Side-chain requirements of a minibinder against the post-transcriptional regulator ComN

The binder covered a largely helical surface of ComN, a post-transcriptional regulator from Jeotgalibaca, where a patch of aromatic and aliphatic side chains was bordered by polar and charged ones. It was a 65-residue minibinder made of two helices joined by a loop. All the complexes described here were modelled, and every binding outcome was predicted from them rather than measured.

Target sequence: MAEEKPDYYEELLPWFELKVSEFSKEGYPNIETESIYLCFKNFVWKHTLPEHYYQRVFDIMKFSANQYFDYESLEAQIYNVSSLEDIDFNDFL

Starting binder sequence: QSELEEALRKLEEMREKYLKELEELLEKLDGDDSEESRKALQQLPSKLQKVEKAEEKAAAAAKAQ

Backbone model:
Amino acid sequence: MAEEKPDYYEELLPWFELKVSEFSKEGYPNIETESIYLCFKNFVWKHTLPEHYYQRVFDIMKFSANQYFDYESLEAQIYNVSSLEDIDFNDFL
Amino acid sequence: QSELEEALRKLEEMREKYLKELEELLEKLDGDDSEESRKALQQLPSKLQKVEKAEEKAAAAAKAQ
Repeated sequence: MAEEKPDYYEELLPWFELKVSEFSKEGYPNIETESIYLCFKNFVWKHTLPEHYYQRVFDIMKFSANQYFDYESLEAQIYNVSSLEDIDFNDFL
Repeated sequence: QSELEEALRKLEEMREKYLKELEELLEKLDGDDSEESRKALQQLPSKLQKVEKAEEKAAAAAKAQ
């Protein structure tokens, strides 16, 4: 087990696994539980982790492949701006 | 083939049924973080996983022809 996993991870893992299966059926078989979890940790729940288990389940079940790719696209844009130019990123804040 | 397509359709119906039950349960449990509510939610992943495993078997059978 990774030392960085929070306490809620094991209780929510079955729900992340269900989402992985859902995404696989939509044509995205390479999205793994870790990738989805990181999206929740670093994007969806970045500022506020829901207090109750059912709220966390609700968020996971509503999560879509479009949201996943929006996160991946934003992360890639931030990374590329830091290695190339800042022009477009600063203009669209 | 026809039997396989019908089985897949029936499995999709079961998945939709369990997802609707999940939505209804989440609405009823709003504000309730008891051990009972947690256990009720935790029962649904296994039901959905059984449907998904059956779908995997059907898909494998289709490819085996």

In the starting model, binder residues L22 and L26 of helix 1 and L41, P45 and L48 of helix 2 covered the nonpolar patch, which included the target's W15, L18, Y54, F58 and M61. The binder's loop lay against target H52 and Y54, while helix 2 extended to the target's E11 in one direction and its S21 and K25 in the other. In each round, a script applied one or more swaps to the best design so far, called the template, which was replaced only when predicted binding improved.

1. The first swap was Q42S, at a helix 2 glutamine that rested against target Y53. Predicted affinity was essentially unchanged. The shorter serine only grazed the ring, which suggested that the glutamine's packing contributed little.

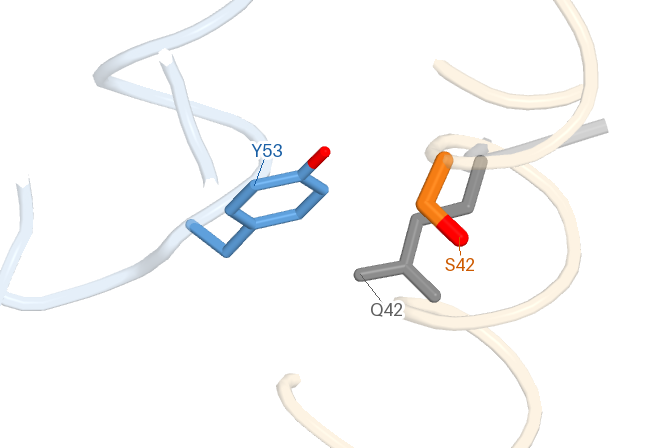
The Q42S swap beside target Y53, with the old side chain in gray, the new one in orange and the target residue in blue. The close-ups each come from a single predicted structure, whose polar contacts are dashed; the discussion ignores those that don't recur across predictions.

2. L48K replaced a helix 2 leucine that lay against target L18. The swap was predicted to impair binding. No reliable placement of the binder emerged, so the lysine's contacts were unknown, but a charge was probably costly against this nonpolar part of the target.

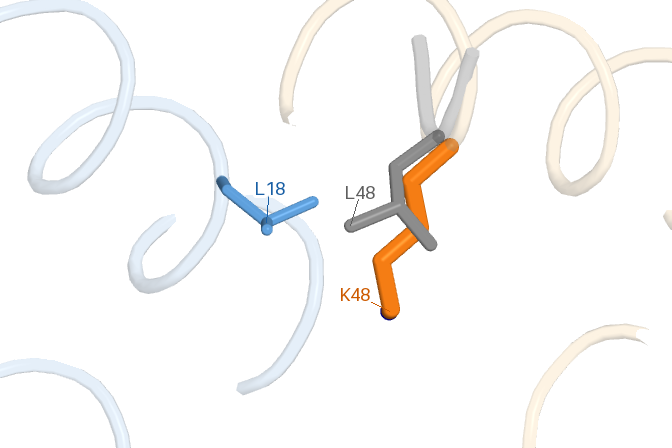
The L48K swap and target L18.

3. Q42R+E52M altered helix 2 where Q42 met target Y53 and E52 formed a hydrogen bond with target S21. Predicted affinity held level. The arginine stayed on Y53 and added a salt bridge to target E11, the methionine lay against target L18 and S21, and binder L29 came onto target Y54. These gains may have merely offset the lost hydrogen bond.

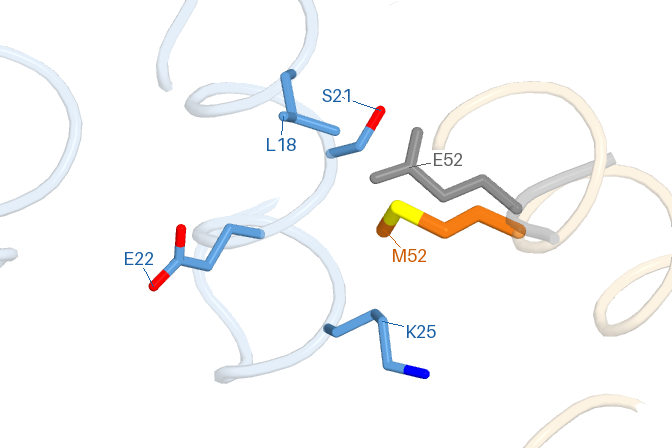
The E52M swap among target L18, S21, E22 and K25.

4. D33R reversed the charge of a loop aspartate that sat against target H52 and was hydrogen-bonded to it. Predicted affinity fell. The complex was too uncertain to inspect, although a long, cationic arginine would be a poor substitute for a short hydrogen-bond acceptor beside histidine.

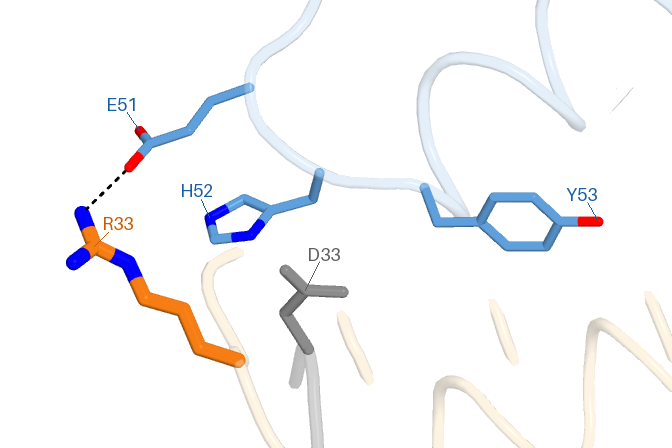
The D33R swap near target E51, H52 and Y53.

5. L48F exchanged the leucine on target L18 for an aromatic residue. Predicted binding was about the same. The phenylalanine kept that contact, while binder L29 and L44 settled against target Y54 and W15, respectively. Together with round 2, this implied that nonpolar character mattered more than exact shape at position 48.

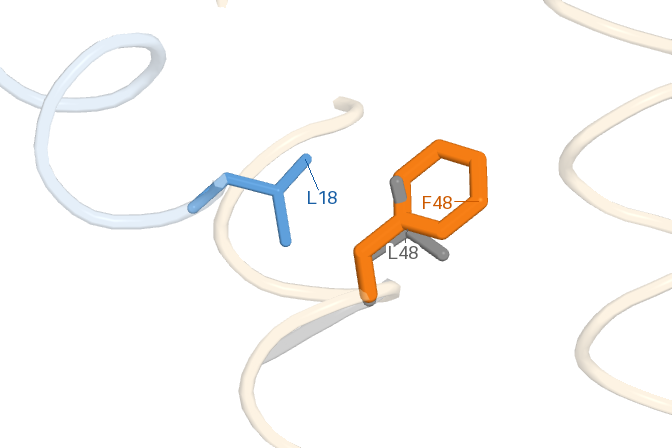
The L48F swap beside target L18.

6. E55D shortened the helix 2 glutamate that formed a salt bridge with target K25. There was no appreciable change in predicted affinity. The aspartate preserved the bridge, and binder L29 again met target Y54. A flexible lysine could presumably reach either acid.

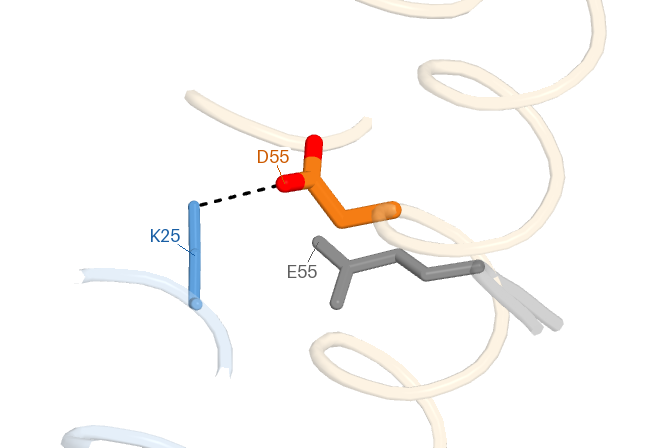
The E55D swap with target K25.

7. L26V+Q49A trimmed a residue on each helix: L26 had nestled against target Y54 and F58, whereas Q49 had only skimmed target E17 and L18. The pair was predicted to diminish binding. No dependable arrangement of the chains was obtained. A valine too short to reach the aromatic rings seemed the likelier cause, but the swaps were not separated.

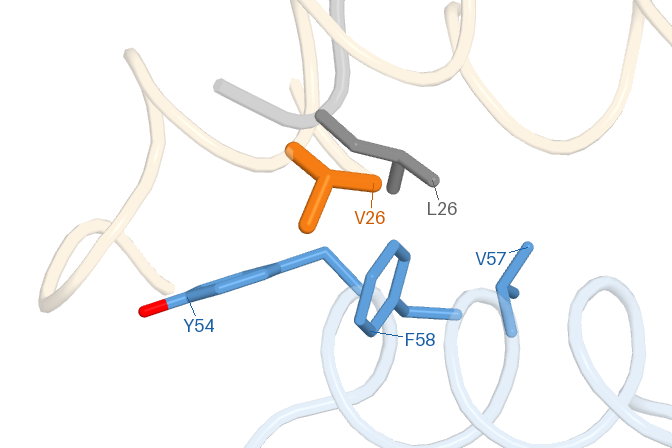
The L26V swap facing target Y54, V57 and F58.

8. E23F replaced a helix 1 glutamate that had no lasting contact with the target. Predicted affinity rose, and the variant became the template. The phenylalanine lay against target F58 and M61, apparently extending the nonpolar face formed by binder L22 and L26. Aromatic rings pair well with both phenylalanine and methionine, to which a carboxylate offers little.

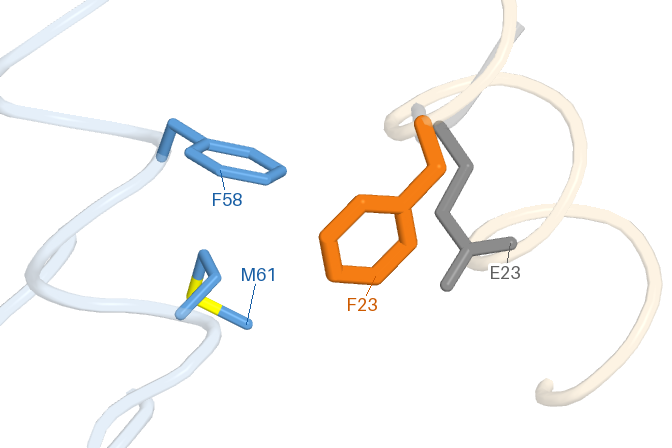
The E23F swap with target F58 and M61.

9. D30P+Q42I changed the loop aspartate D30, initially hydrogen-bonded to target Y54 but now only brushing it, along with the glutamine on target Y53. Predicted affinity was far lower. The binder could not be placed with any certainty. Because position 42 had accepted serine and arginine, suspicion fell on proline, which restricts the backbone, although a cost from isoleucine could not be excluded.

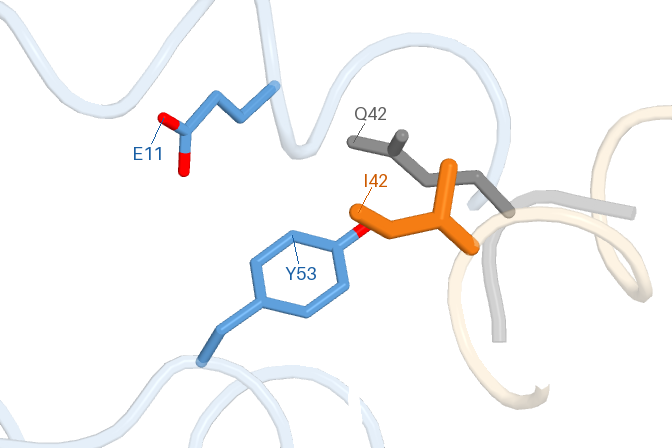
The Q42I swap near target E11 and Y53.

10. Q1S altered the binder's N-terminal residue, which made no persistent contact with ComN. Predicted affinity stayed where it was. The serine was equally uninvolved, consistent with a chain end outside the interface.

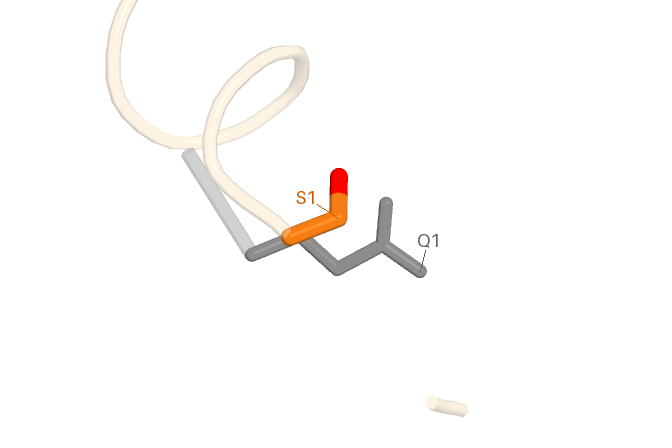
The Q1S swap, with no target residue close enough to be drawn.

11. L19S+E55R replaced a helix 1 leucine at the fringe of target M61 and the glutamate paired with target K25. This combination was predicted to impair binding. The serine had no stable partner on the target, and the arginine lay against K25, putting like charges together. Repulsion in place of a salt bridge was a plausible cause, though losing the leucine may also have mattered.

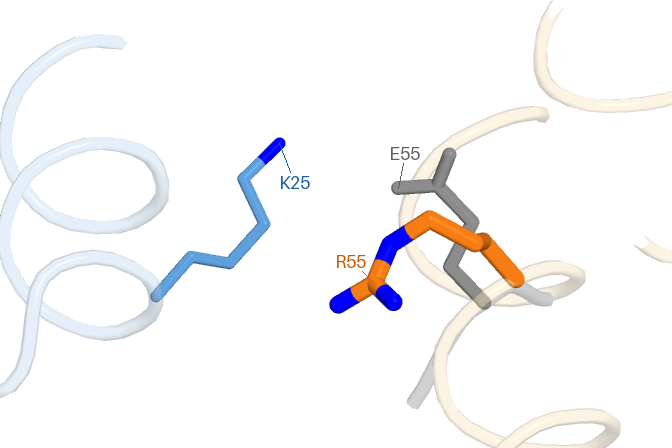
The E55R swap beside target K25.

12. F23V+D32T exchanged the phenylalanine on target F58 and M61, as well as a loop aspartate in glancing contact with target Y54. Predicted affinity was lower, and the model gave no trustworthy contacts. Valine probably lacked the reach of the ring, in keeping with round 8, but the share due to the loop swap remained unknown.

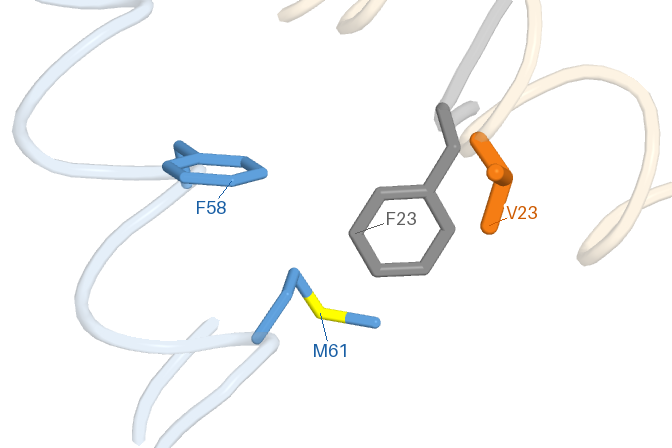
The F23V swap facing target F58 and M61.

13. A62I enlarged an alanine near the end of helix 2 that had no regular contact with the target. It was predicted to improve binding and joined F23 in the template. The isoleucine did not engage ComN either, so the contacts left this gain unexplained.

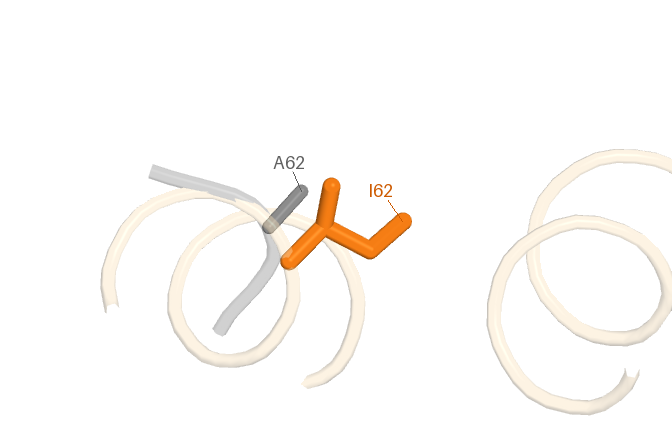
The A62I swap, with no target residue near enough to appear.

14. D32I+R38N changed the loop aspartate that grazed target Y54 and a helix 2 arginine that lay along target Y53 and formed a salt bridge with target E11. Predicted affinity fell. Both new side chains merely brushed Y54, and the arginine's interactions were gone. That loss offered the simplest explanation, although D32 had also been replaced in the unfavorable pair of round 12 and may have had a role of its own.

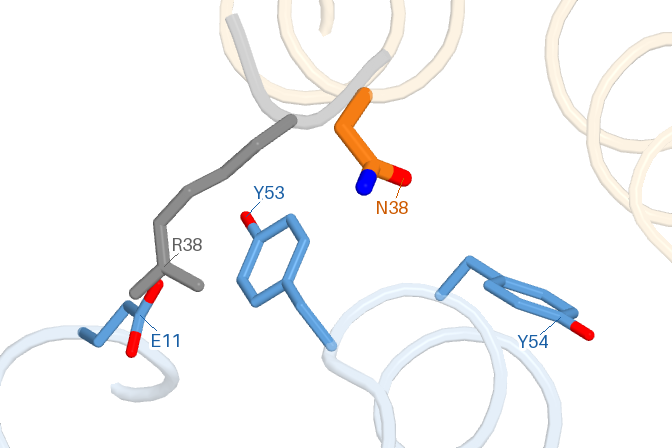
The R38N swap among target E11, Y53 and Y54.

15. Q49M replaced a helix 2 glutamine that, in the current template, formed a hydrogen bond with target E17. The swap left predicted binding much as before. Methionine spread across target E17, L18 and S21, seemingly trading the polar bond for packing of similar worth.

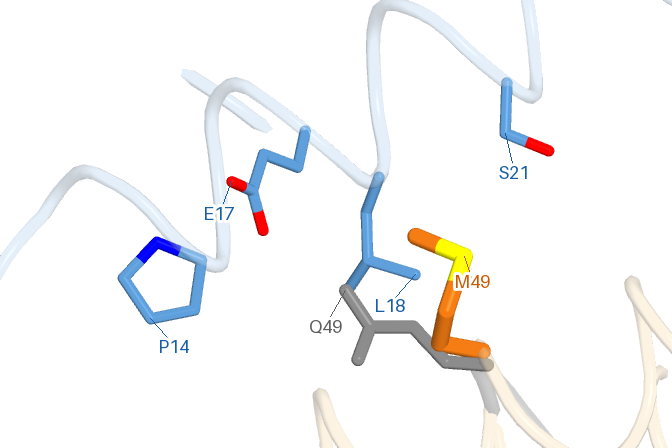
The Q49M swap with target P14, E17, L18 and S21.

16. D30I put a branched, nonpolar residue in place of the loop aspartate that lightly touched target Y54. Predicted affinity fell sharply, and no well-defined complex resulted. So marginal a contact could hardly account for the loss. The aspartate may instead have supported the shape of the loop, as this residue often does in turns.

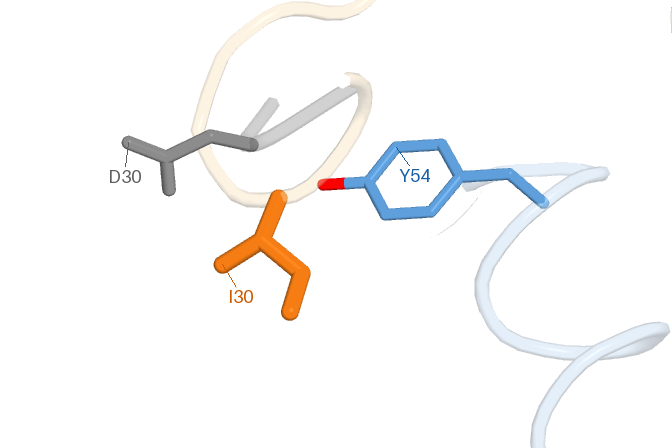
The D30I swap beside target Y54.

17. Q42K+P45N altered successive turns of helix 2, where Q42 leaned on target Y53 and P45 sat among target P14, W15 and L18. The pair was predicted to boost binding greatly, and both swaps entered the template. Lysine remained on Y53, while asparagine kept the proline's contacts and added a hydrogen bond to the backbone of target P14. Elsewhere, binder Q49 also bonded to that backbone, and binder E27 and L41 gained contact with target F58 and W15, respectively. The new bonds and the removal of a proline from within a helix may have seated the binder better, but neither swap was tested alone.

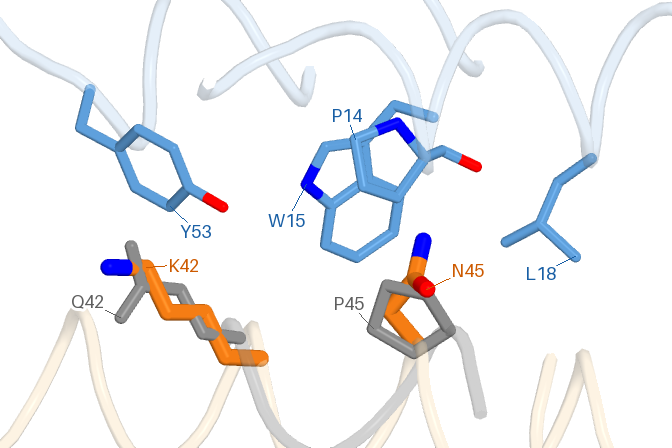
The Q42K+P45N swaps with target P14, W15, L18 and Y53.

18. D30P was next made by itself, with the aspartate still only skimming target Y54. Predicted affinity was lower than the template's. Proline made the same faint contact, so the cause presumably lay in loop conformation or the lost charge, either of which would also fit rounds 9 and 16.

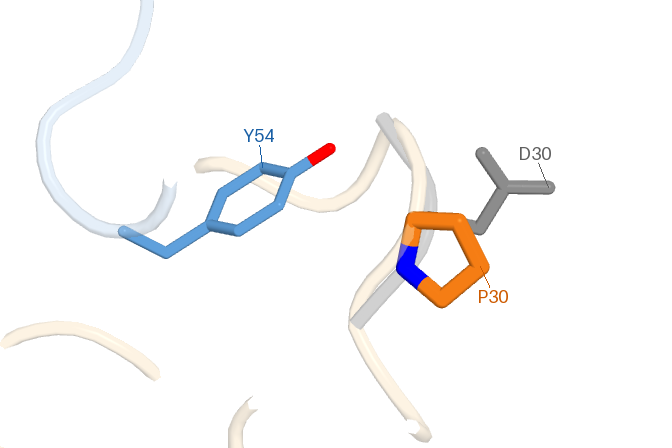
The D30P swap near target Y54.

19. L19I exchanged the helix 1 leucine at the edge of target M61 for its isomer. Predicted affinity hardly moved. Isoleucine touched M61 just as lightly, suggesting that branching mattered little at this peripheral site.

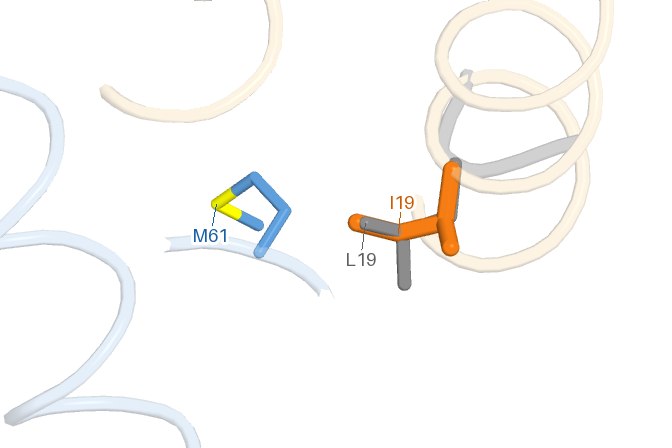
The L19I swap and target M61.

The best design was the template established in round 17, which carried E23F+Q42K+P45N+A62I. Its predicted affinity was far higher than that of the starting binder, and its interface was modelled with confidence.

Final binder sequence: QSELEEALRKLEEMREKYLKELFELLEKLDGDDSEESRKALKQLNSKLQKVEKAEEKAAAAIKAQ

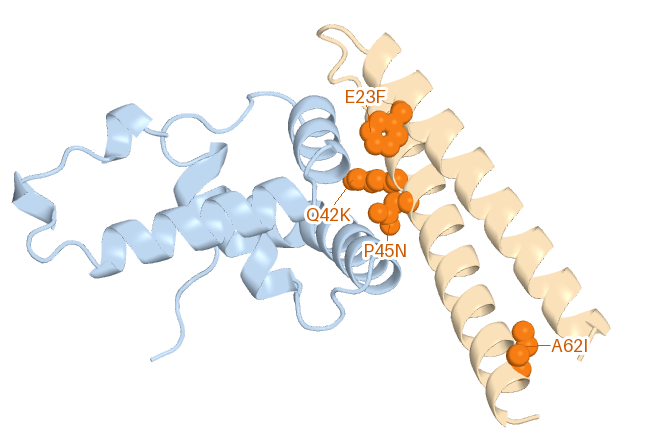
The final complex, with the target in pale blue, the binder in pale orange and the side chains that differ from the start as orange spheres.

Overall, the predictions favored broad nonpolar coverage of the target's W15, L18, Y53, Y54, F58 and M61. On the binder, this came from leucines at 22, 26 and 41, an aromatic ring at 23, and either leucine or phenylalanine at 48. They also favored binder N45 together with K42, the asparagine combining packing with a hydrogen bond to the target backbone, and isoleucine at 62 for reasons the interface did not reveal. Around the rim, the best model placed binder D33 on target H52, a long arginine at 38 on target Y53, and an acid at 55 opposite target K25, where glutamate and aspartate served alike. The salt bridge from binder R38 to target E11 was absent from that model. Binder positions 49 and 52 made hydrogen bonds but had tolerated methionine in earlier templates, the latter alongside Q42R.

The predictions disfavored lysine at binder position 48, arginine at 33, and proline or isoleucine in place of the loop's D30, despite its slight contact with the target. On the less direct evidence of paired swaps, they also argued against smaller side chains at 23, 26 and 38, and against a positive charge at 55. The preferred binder thus combined bulky nonpolar residues over the central patch, complementary polar groups at its edges, and a connecting loop that kept its aspartates.